# A nanobody against a Stenotrophomonas fimbrial protein

The target is a fimbrial protein from Stenotrophomonas: MNTAQSLLAMLLLGTAAQVQAQSNSASITVTGKVLPGTCTLTDVPVTLDEIDATDFKNGHENKLKSAVLNLSGCVGVTSVELTFDGTADPAQDGYWQNLAASNRAEGVAVTLMDGPTGIEALLKGSKKTVPINGGATGKLEMRAGYYRKSGTLLKAGEVSTSITVTAVYK

The starting nanobody, numbered sequentially along its chain: QLQLVESGGGLVQAGGSLRLSCTASGSTSAMGWFRQGPGKEREFVAYIYWDEDDKYYADSVKGRFTISRDNAKNTLYLQMNSLKSEDTAVYYCAARSEDNLRRAVWGKGTRVTVSS

Predicted complex (target, then binder):
């Protein structure tokens, strides 16, 4: 009995005295976020050339004129996503509504075309990405003009609209 | 979904001619040709409105290239005459769908090589 009890006591003492391994190191986890910078956008005033009622081409863009959005003072920007907003014309094509305050022309809308050339329109909700690639500047080339709405009565008058371009920096 | 298939590209000597074709799978409001030469950005060549015979050309091709269409075949053409080495490019057809004015549909391109 003494030898078996002593072995049991030594096992119990051994288990009571067991040493757990301890770490001699700790970690510090640091997290954060670097946000992109911004650019400065400059307004793009466009005055369309006058058009005689007899010169309109129905269902088409007329008198397209260059319009360039410049981005400057860019710091920490890879690209800029531009979103176009304003008042869409209720006609089927969804170009920009003529909002002239007085003597408003009827049967026309304003078109905004992507690029210095090309066939794509920029409509309400359109998005364009301008690469900056860490540079200081960027641009978006466009064209603005009259759109003659097919199947509507043409009334001479003033044409004016305002399109808001909102930037999201990446 | 609107699809465009170009054809008619090939190898031609300077001063020669080629005719490119682009067949659309459906109705378009406008169609055009663009090109991308070696080491260059894509550039405008010509376009035409579907419901009118209004044609636009890049200055570099005026008098040498003619854009046309055949509405019965949904086919756009580019007749290229007096070809120069600088006309060497991949030529792309693009079209604006009547249902989506926001976005052009592009073909895969056809290669034109003008040797001197």
């Amino acid at each position: 009995m003494n030898t078996a009890q002593s072995l049991l006591a030594m096992l119990l003492l051994g288990t009571a005295a067991q040493v757990q391994a301890q770490s001699n190191s700790a970690s510090i986890t640091v997290t954060g976020k670097v946000l992109p910078g911004t650019c400065t956008l400059t307004d793009v005033p466009v005055t369309l050339d006058e058009i005689d009622a007899t010169d309109f081409k129905n269902g088409h863009e007329n008198k397209l004129k260059s319009a360039v959005l410049n981005l400057s003072g860019c710091v920490g920007v890879t690209s800029v996503e531009l979103t176009f907003d304003g008042t869409a014309d209720p006609a089927q094509d969804g170009y920009w509504q003529n909002l002239a305050a007085s003597n408003r022309a009827e049967g026309v809308a304003v078109t905004l075309m992507d690029g210095p050339t090309g066939i794509e329109a920029l409509l309400k909700g359109s998005k364009k990405t301008v690469p900056i690639n860490g540079g200081a500047t960027g641009k978006l080339e466009m064209r603005a003009g009259y759109y003659r709405k097919s199947g509507t009565l043409l009334k001479a008058g003033e044409v004016s609209t305002s399109i808001t371009v909102t930037a999201v920096y990446k | 979904q609107l699809q465009l298939v170009e054809s008619g590209g090939g190898l031609v000597q300077a001063g020669g001619s080629l005719r490119l074709s682009c067949t659309a799978s459906g109705s378009t409001s406008a169609m055009g040709w663009f090109r991308q030469g070696p080491g260059k950005e894509r550039e405008f060549v010509a376009y035409i409105y579907w419901d009118e015979d209004d044609k636009y050309y890049a200055d570099s091709v005026k008098g040498r290239f003619t854009i046309s269409r055949d509405n019965a075949k949904n086919t756009l053409y580019l007749q290229m005459n007096s070809l120069k080495s600088e006309d060497t490019a991949v030529y792309y057809c693009a079209a604006r769908s009547e249902d989506n004015l926001r976005r052009a549909v592009w073909g895969k391109g056809t290669r034109v090589t003008v040797s001197s």

All structures and binding effects described here are computed predictions, not measurements.

## The CDR3 and CDR2 loops

Leu101Trp is predicted to diminish affinity greatly relative to the starting design, the first reference. Binder Leu101 rests against target Asp93 and Tyr95 and shares a main-chain hydrogen bond with target Ala121. The mutant has no reliable bound structure, perhaps because the indole is too bulky for this site.

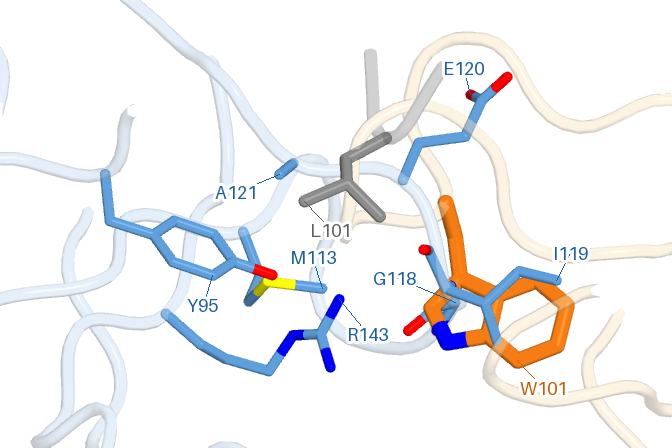
Leu101Trp overlaid on the reference pose, with the old side chain gray, the new one orange and target residues, including Tyr95 and Ala121, blue. Only one of the repeated predictions is pictured each time, with dashes for its possible hydrogen bonds; the description keeps to bonds found in a majority of the models.

The predicted affinity class for Glu52Gln + Arg102His is essentially unaltered. Binder Glu52 has no steady partner, whereas glutamine reaches target Lys57. At binder position 102, hydrogen bonds to target Ser126 and the Lys124 backbone give way to packing against target Ala121 and Leu123 and a main-chain bond with Ala121. Gains and losses may cancel, and the reference stands.

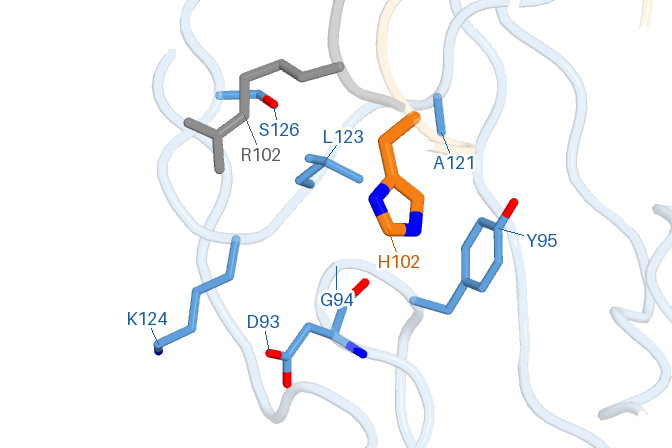
Arg102His beside target Ala121, Leu123, Lys124 and Ser126.

Asp51Ser reads as a probable loss in computed affinity. Binder Asp51 only grazes target His60, yet the mutant cannot be placed with confidence. The contacts do not explain this result.

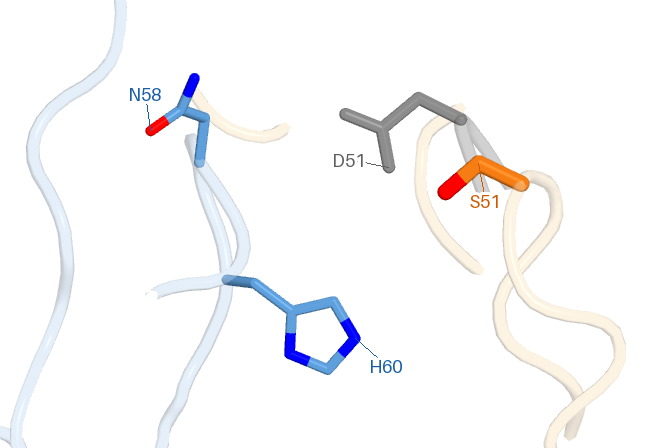
Asp51Ser near target Asn58 and His60.

## Arg96 at the base of CDR3

In the prediction, Arg96Leu + Leu101Ser in the binder greatly weakens binding to the target. Binder Arg96 forms a salt bridge with target Glu61, lies against target Ile119 and hydrogen-bonds to its backbone. Leucine can supply neither polar interaction, and serine offers target Tyr95 little nonpolar surface. No dependable complex emerges, and either mutation could be responsible.

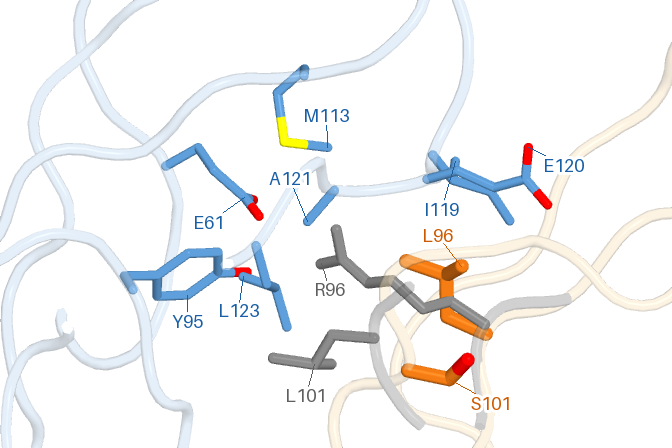
Arg96Leu + Leu101Ser overlaid on the reference pose, with target Glu61, Tyr95 and Ile119.

Modelled binding strength for Glu52Asn + Arg96Met is far lower than for the reference, and the binding mode is unresolved. Methionine keeps much of arginine's length but lacks its charge and hydrogen-bond donors. Since binder Glu52 makes no lasting contact, the loss of Arg96 is the likelier cause, though it is not tested alone.

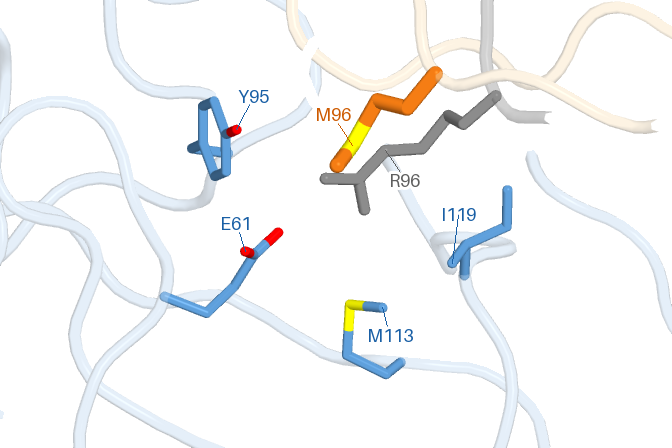
Arg96Met among target Glu61, Tyr95, Met113 and Ile119.

Arg96His + Arg102Val is expected to diminish affinity sharply. The mutant finds no convincing placement. Histidine, shorter than arginine and mostly neutral, is probably a poor partner for target Glu61, while a valine side chain cannot hydrogen-bond to target Lys124 or Ser126. The two effects cannot be separated.

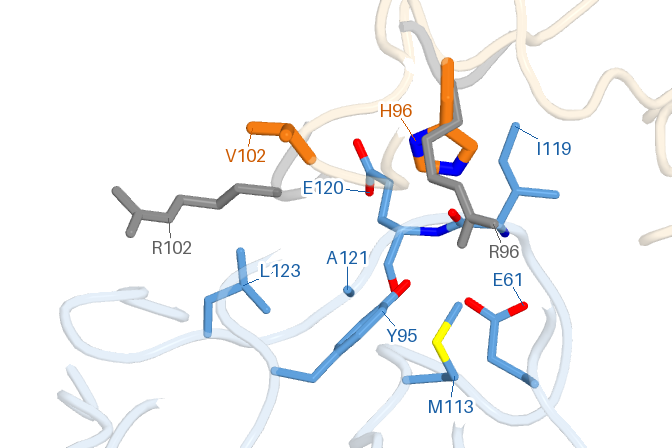
Arg96His + Arg102Val overlaid on the reference pose, with target Glu61, Ile119 and Leu123.

## Around target Lys57, His60 and Ile119

The predicted affinity class for Asp54Ser + Ala104Val is improved, and this mutant becomes the reference. Binder position 54 trades a salt bridge with target Lys57 for hydrogen bonds to both Lys57 and His60. Binder Val104 meets target Ile119 and Glu120 as alanine does, but without the backbone hydrogen bond to Glu120. The gain may come from the small hydroxyl, from valine's larger nonpolar surface, or from both.

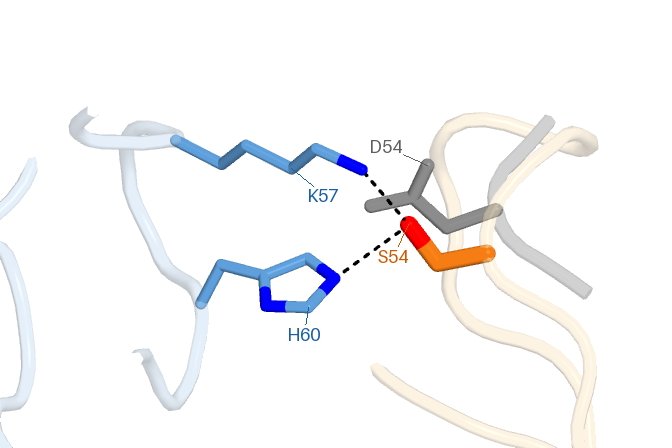
Asp54Ser beside target Lys57 and His60.

Tyr49Lys reads as a large probable loss in computed affinity. Binder Tyr49 lies against target His60 and Glu61 and hydrogen-bonds to the latter. Lysine could in principle pair with that glutamate, yet no trustworthy complex results, suggesting that charge cannot replace the ring.

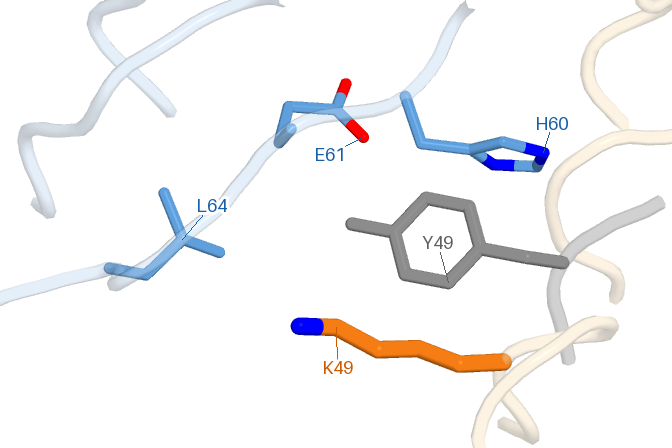
Tyr49Lys with target His60, Glu61 and Leu64.

As modelled, Ser54Tyr + Arg102Met in the binder weakens binding to the target. Tyrosine only brushes target Lys57 and His60, giving up serine's hydrogen bonds. Binder Arg102, which in this reference leans on target Leu123, becomes a methionine against target Asp93 and Tyr95. The lost bonds are a plausible cause, but the methionine may contribute.

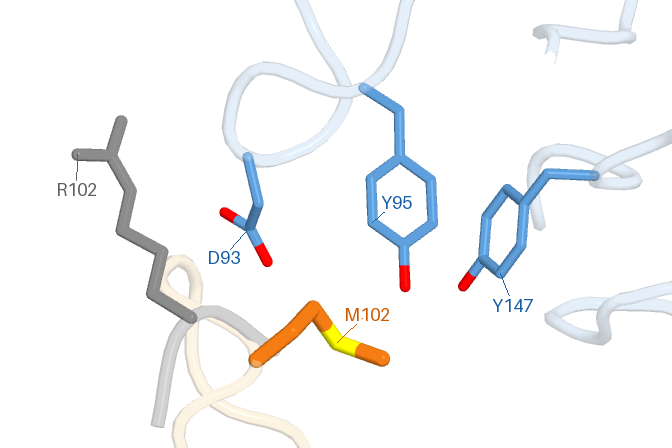
Arg102Met, with the reference binder overlaid on the new pose, near target Asp93, Tyr95 and Tyr147.

## Tyrosines on the strand before CDR2

Predicted binding strength for Tyr49Arg is far lower than for the reference. Arginine offers a flat, hydrogen-bonding group, but the mutant has no well-defined position on the target. Planarity and positive charge apparently do not reproduce tyrosine's fit against target His60 and Glu61.

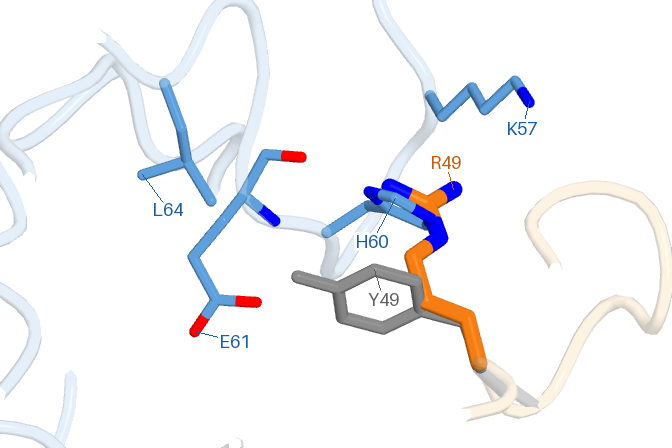
Tyr49Arg overlaid on the reference pose, with target Lys57, His60 and Glu61.

Tyr49Asn is predicted to diminish affinity severely, again leaving the complex undetermined. Asparagine can donate a hydrogen bond but is much shorter than tyrosine. Together, the three replacements suggest that this site needs the aromatic ring, the hydroxyl it holds against target Glu61, or both.

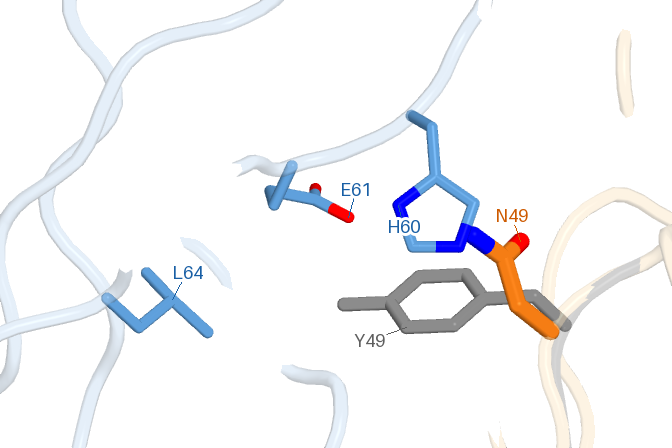
Tyr49Asn overlaid on the reference pose, with target His60, Glu61 and Leu64.

The computed affinity class for Tyr47Thr is about unaltered, so the reference keeps its tyrosine. Binder Tyr47 covers target Gly118 and Ile119; threonine retains the Ile119 contact and hydrogen-bonds to the backbone of target Thr117. The pose shifts, and binder Tyr49 gains target Leu64 and Met113 while losing its His60 contact and its hydrogen bond to Glu61. Binder Trp50 now meets target His60, and binder Ser54 loses its bond to target Lys57. The exchange appears roughly even.

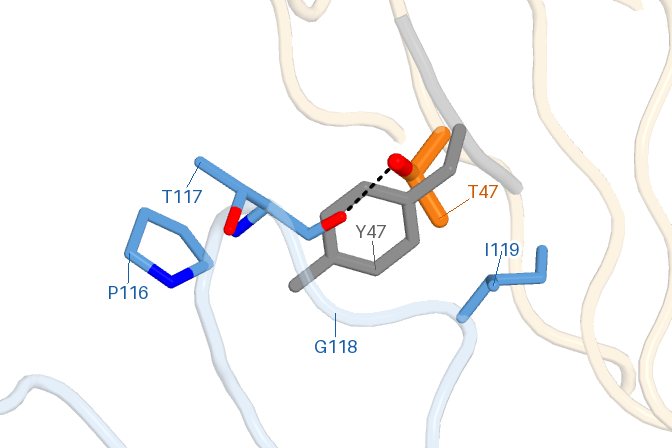
Tyr47Thr, with the reference binder overlaid on the new pose, beside target Thr117, Gly118 and Ile119.

## The CDR3 tip and the CDR1 region

Leu101Pro + Arg102Gly reads as a probable gain in computed affinity and becomes the reference. Binder Leu101 contacts target Asp93 and Tyr95, with a backbone hydrogen bond to Asp93. With proline, that bond moves to Tyr95 and the ring sits against target Tyr95 and Tyr147. Binder Gly102 gives up arginine's packing against target Leu123 and only skims the surface.

Elsewhere, binder Arg42 gains a salt bridge with target Glu120, binder Trp106 meets the same residue, and binder Phe44 reaches target Gly118, while binder Ala30 draws away from target Ile119. A rigid proline beside a flexible glycine may let the loop turn more favorably, though neither can be credited alone.

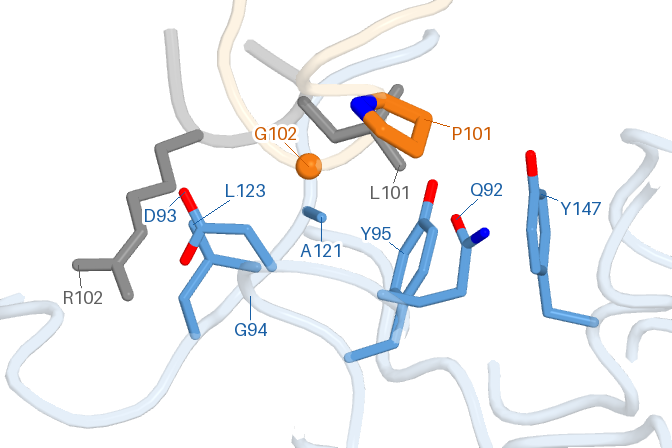
Leu101Pro + Arg102Gly among target Asp93, Tyr95, Leu123 and Tyr147.

By prediction, Gly32Leu + Pro101Tyr in the binder greatly weakens binding to the target. Binder Gly32 makes only marginal contact with target Ile119 and may lack room for a side chain. Tyrosine removes proline's constraint and, like tryptophan earlier, brings a large ring to the position facing target Tyr95. No credible bound arrangement is found, and either change may be at fault.

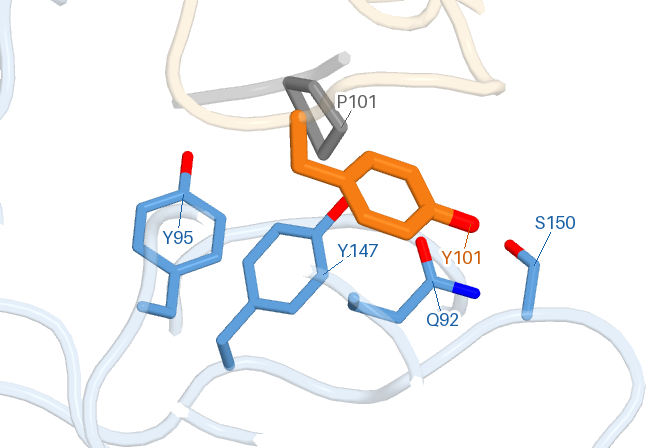
Pro101Tyr near target Gln92, Tyr95 and Tyr147.

Predicted binding strength for Ala30Ile is far higher than for the reference, and the mutation is kept. Alanine scarcely reaches target Ile119, whereas isoleucine settles against it, plausibly filling a hydrophobic gap. The pose also shifts: binder Tyr49 gains packing against target Glu61, and binder Pro101 gains both packing and a main-chain hydrogen bond with target Ala121. Binder Arg42 loses its salt bridge, and binder Phe44 and Tyr47 leave target Gly118, so those contacts appear dispensable.

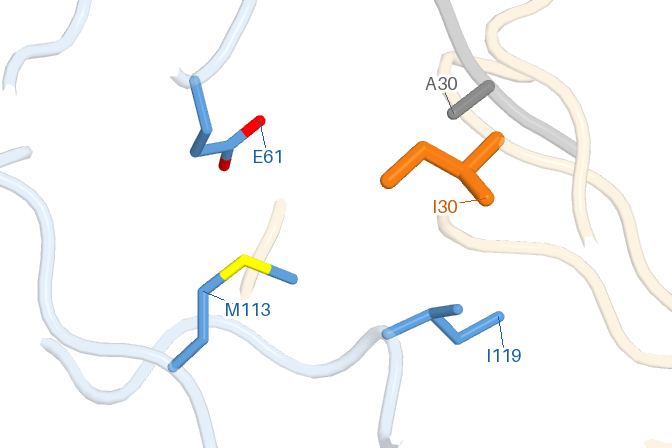
Ala30Ile with target Glu61, Met113 and Ile119.

## The interface as a whole

The best design carries Ala30Ile + Asp54Ser + Leu101Pro + Arg102Gly + Ala104Val. Its interface is confidently modelled, and it is predicted to bind far better than the start.

Its sequence: QLQLVESGGGLVQAGGSLRLSCTASGSTSIMGWFRQGPGKEREFVAYIYWDEDSKYYADSVKGRFTISRDNAKNTLYLQMNSLKSEDTAVYYCAARSEDNPGRVVWGKGTRVTVSS

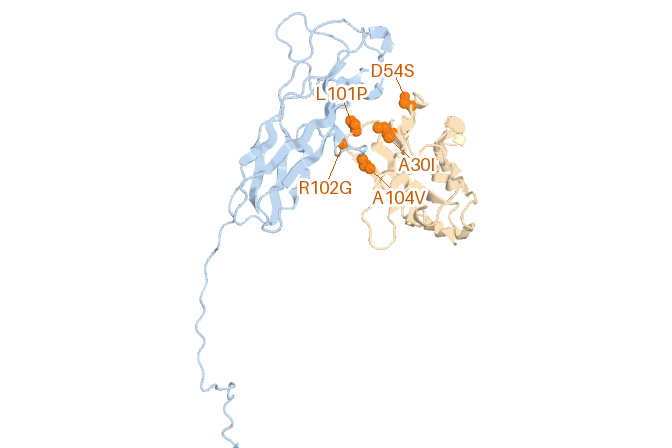
The final complex, with the target pale blue, the binder pale orange and side chains that differ from the start as orange spheres.

The predictions favor surrounding target Ile119 with nonpolar surface, here from binder Ile30, Tyr47, Val104 and the stem of Arg96, with Phe44 alongside on target Thr117. The branched hydrophobe at binder position 30 is the clearest single gain, while position 47 also accepts threonine.

Target Glu61 is best served by binder Tyr49 and Arg96. Lysine, arginine and asparagine are to be avoided at position 49, and every mutant lacking Arg96 fares far worse, although each carries a second mutation. Nearby, the predictions favor keeping binder Asp51 and, on the evidence of paired mutations, a small polar residue at position 54 facing target Lys57.

Against target Tyr95 and Ala121, they favor a compact Pro101 and Gly102 pair in the binder. Large aromatic side chains at position 101 are best avoided, as is, less certainly, added bulk at position 32.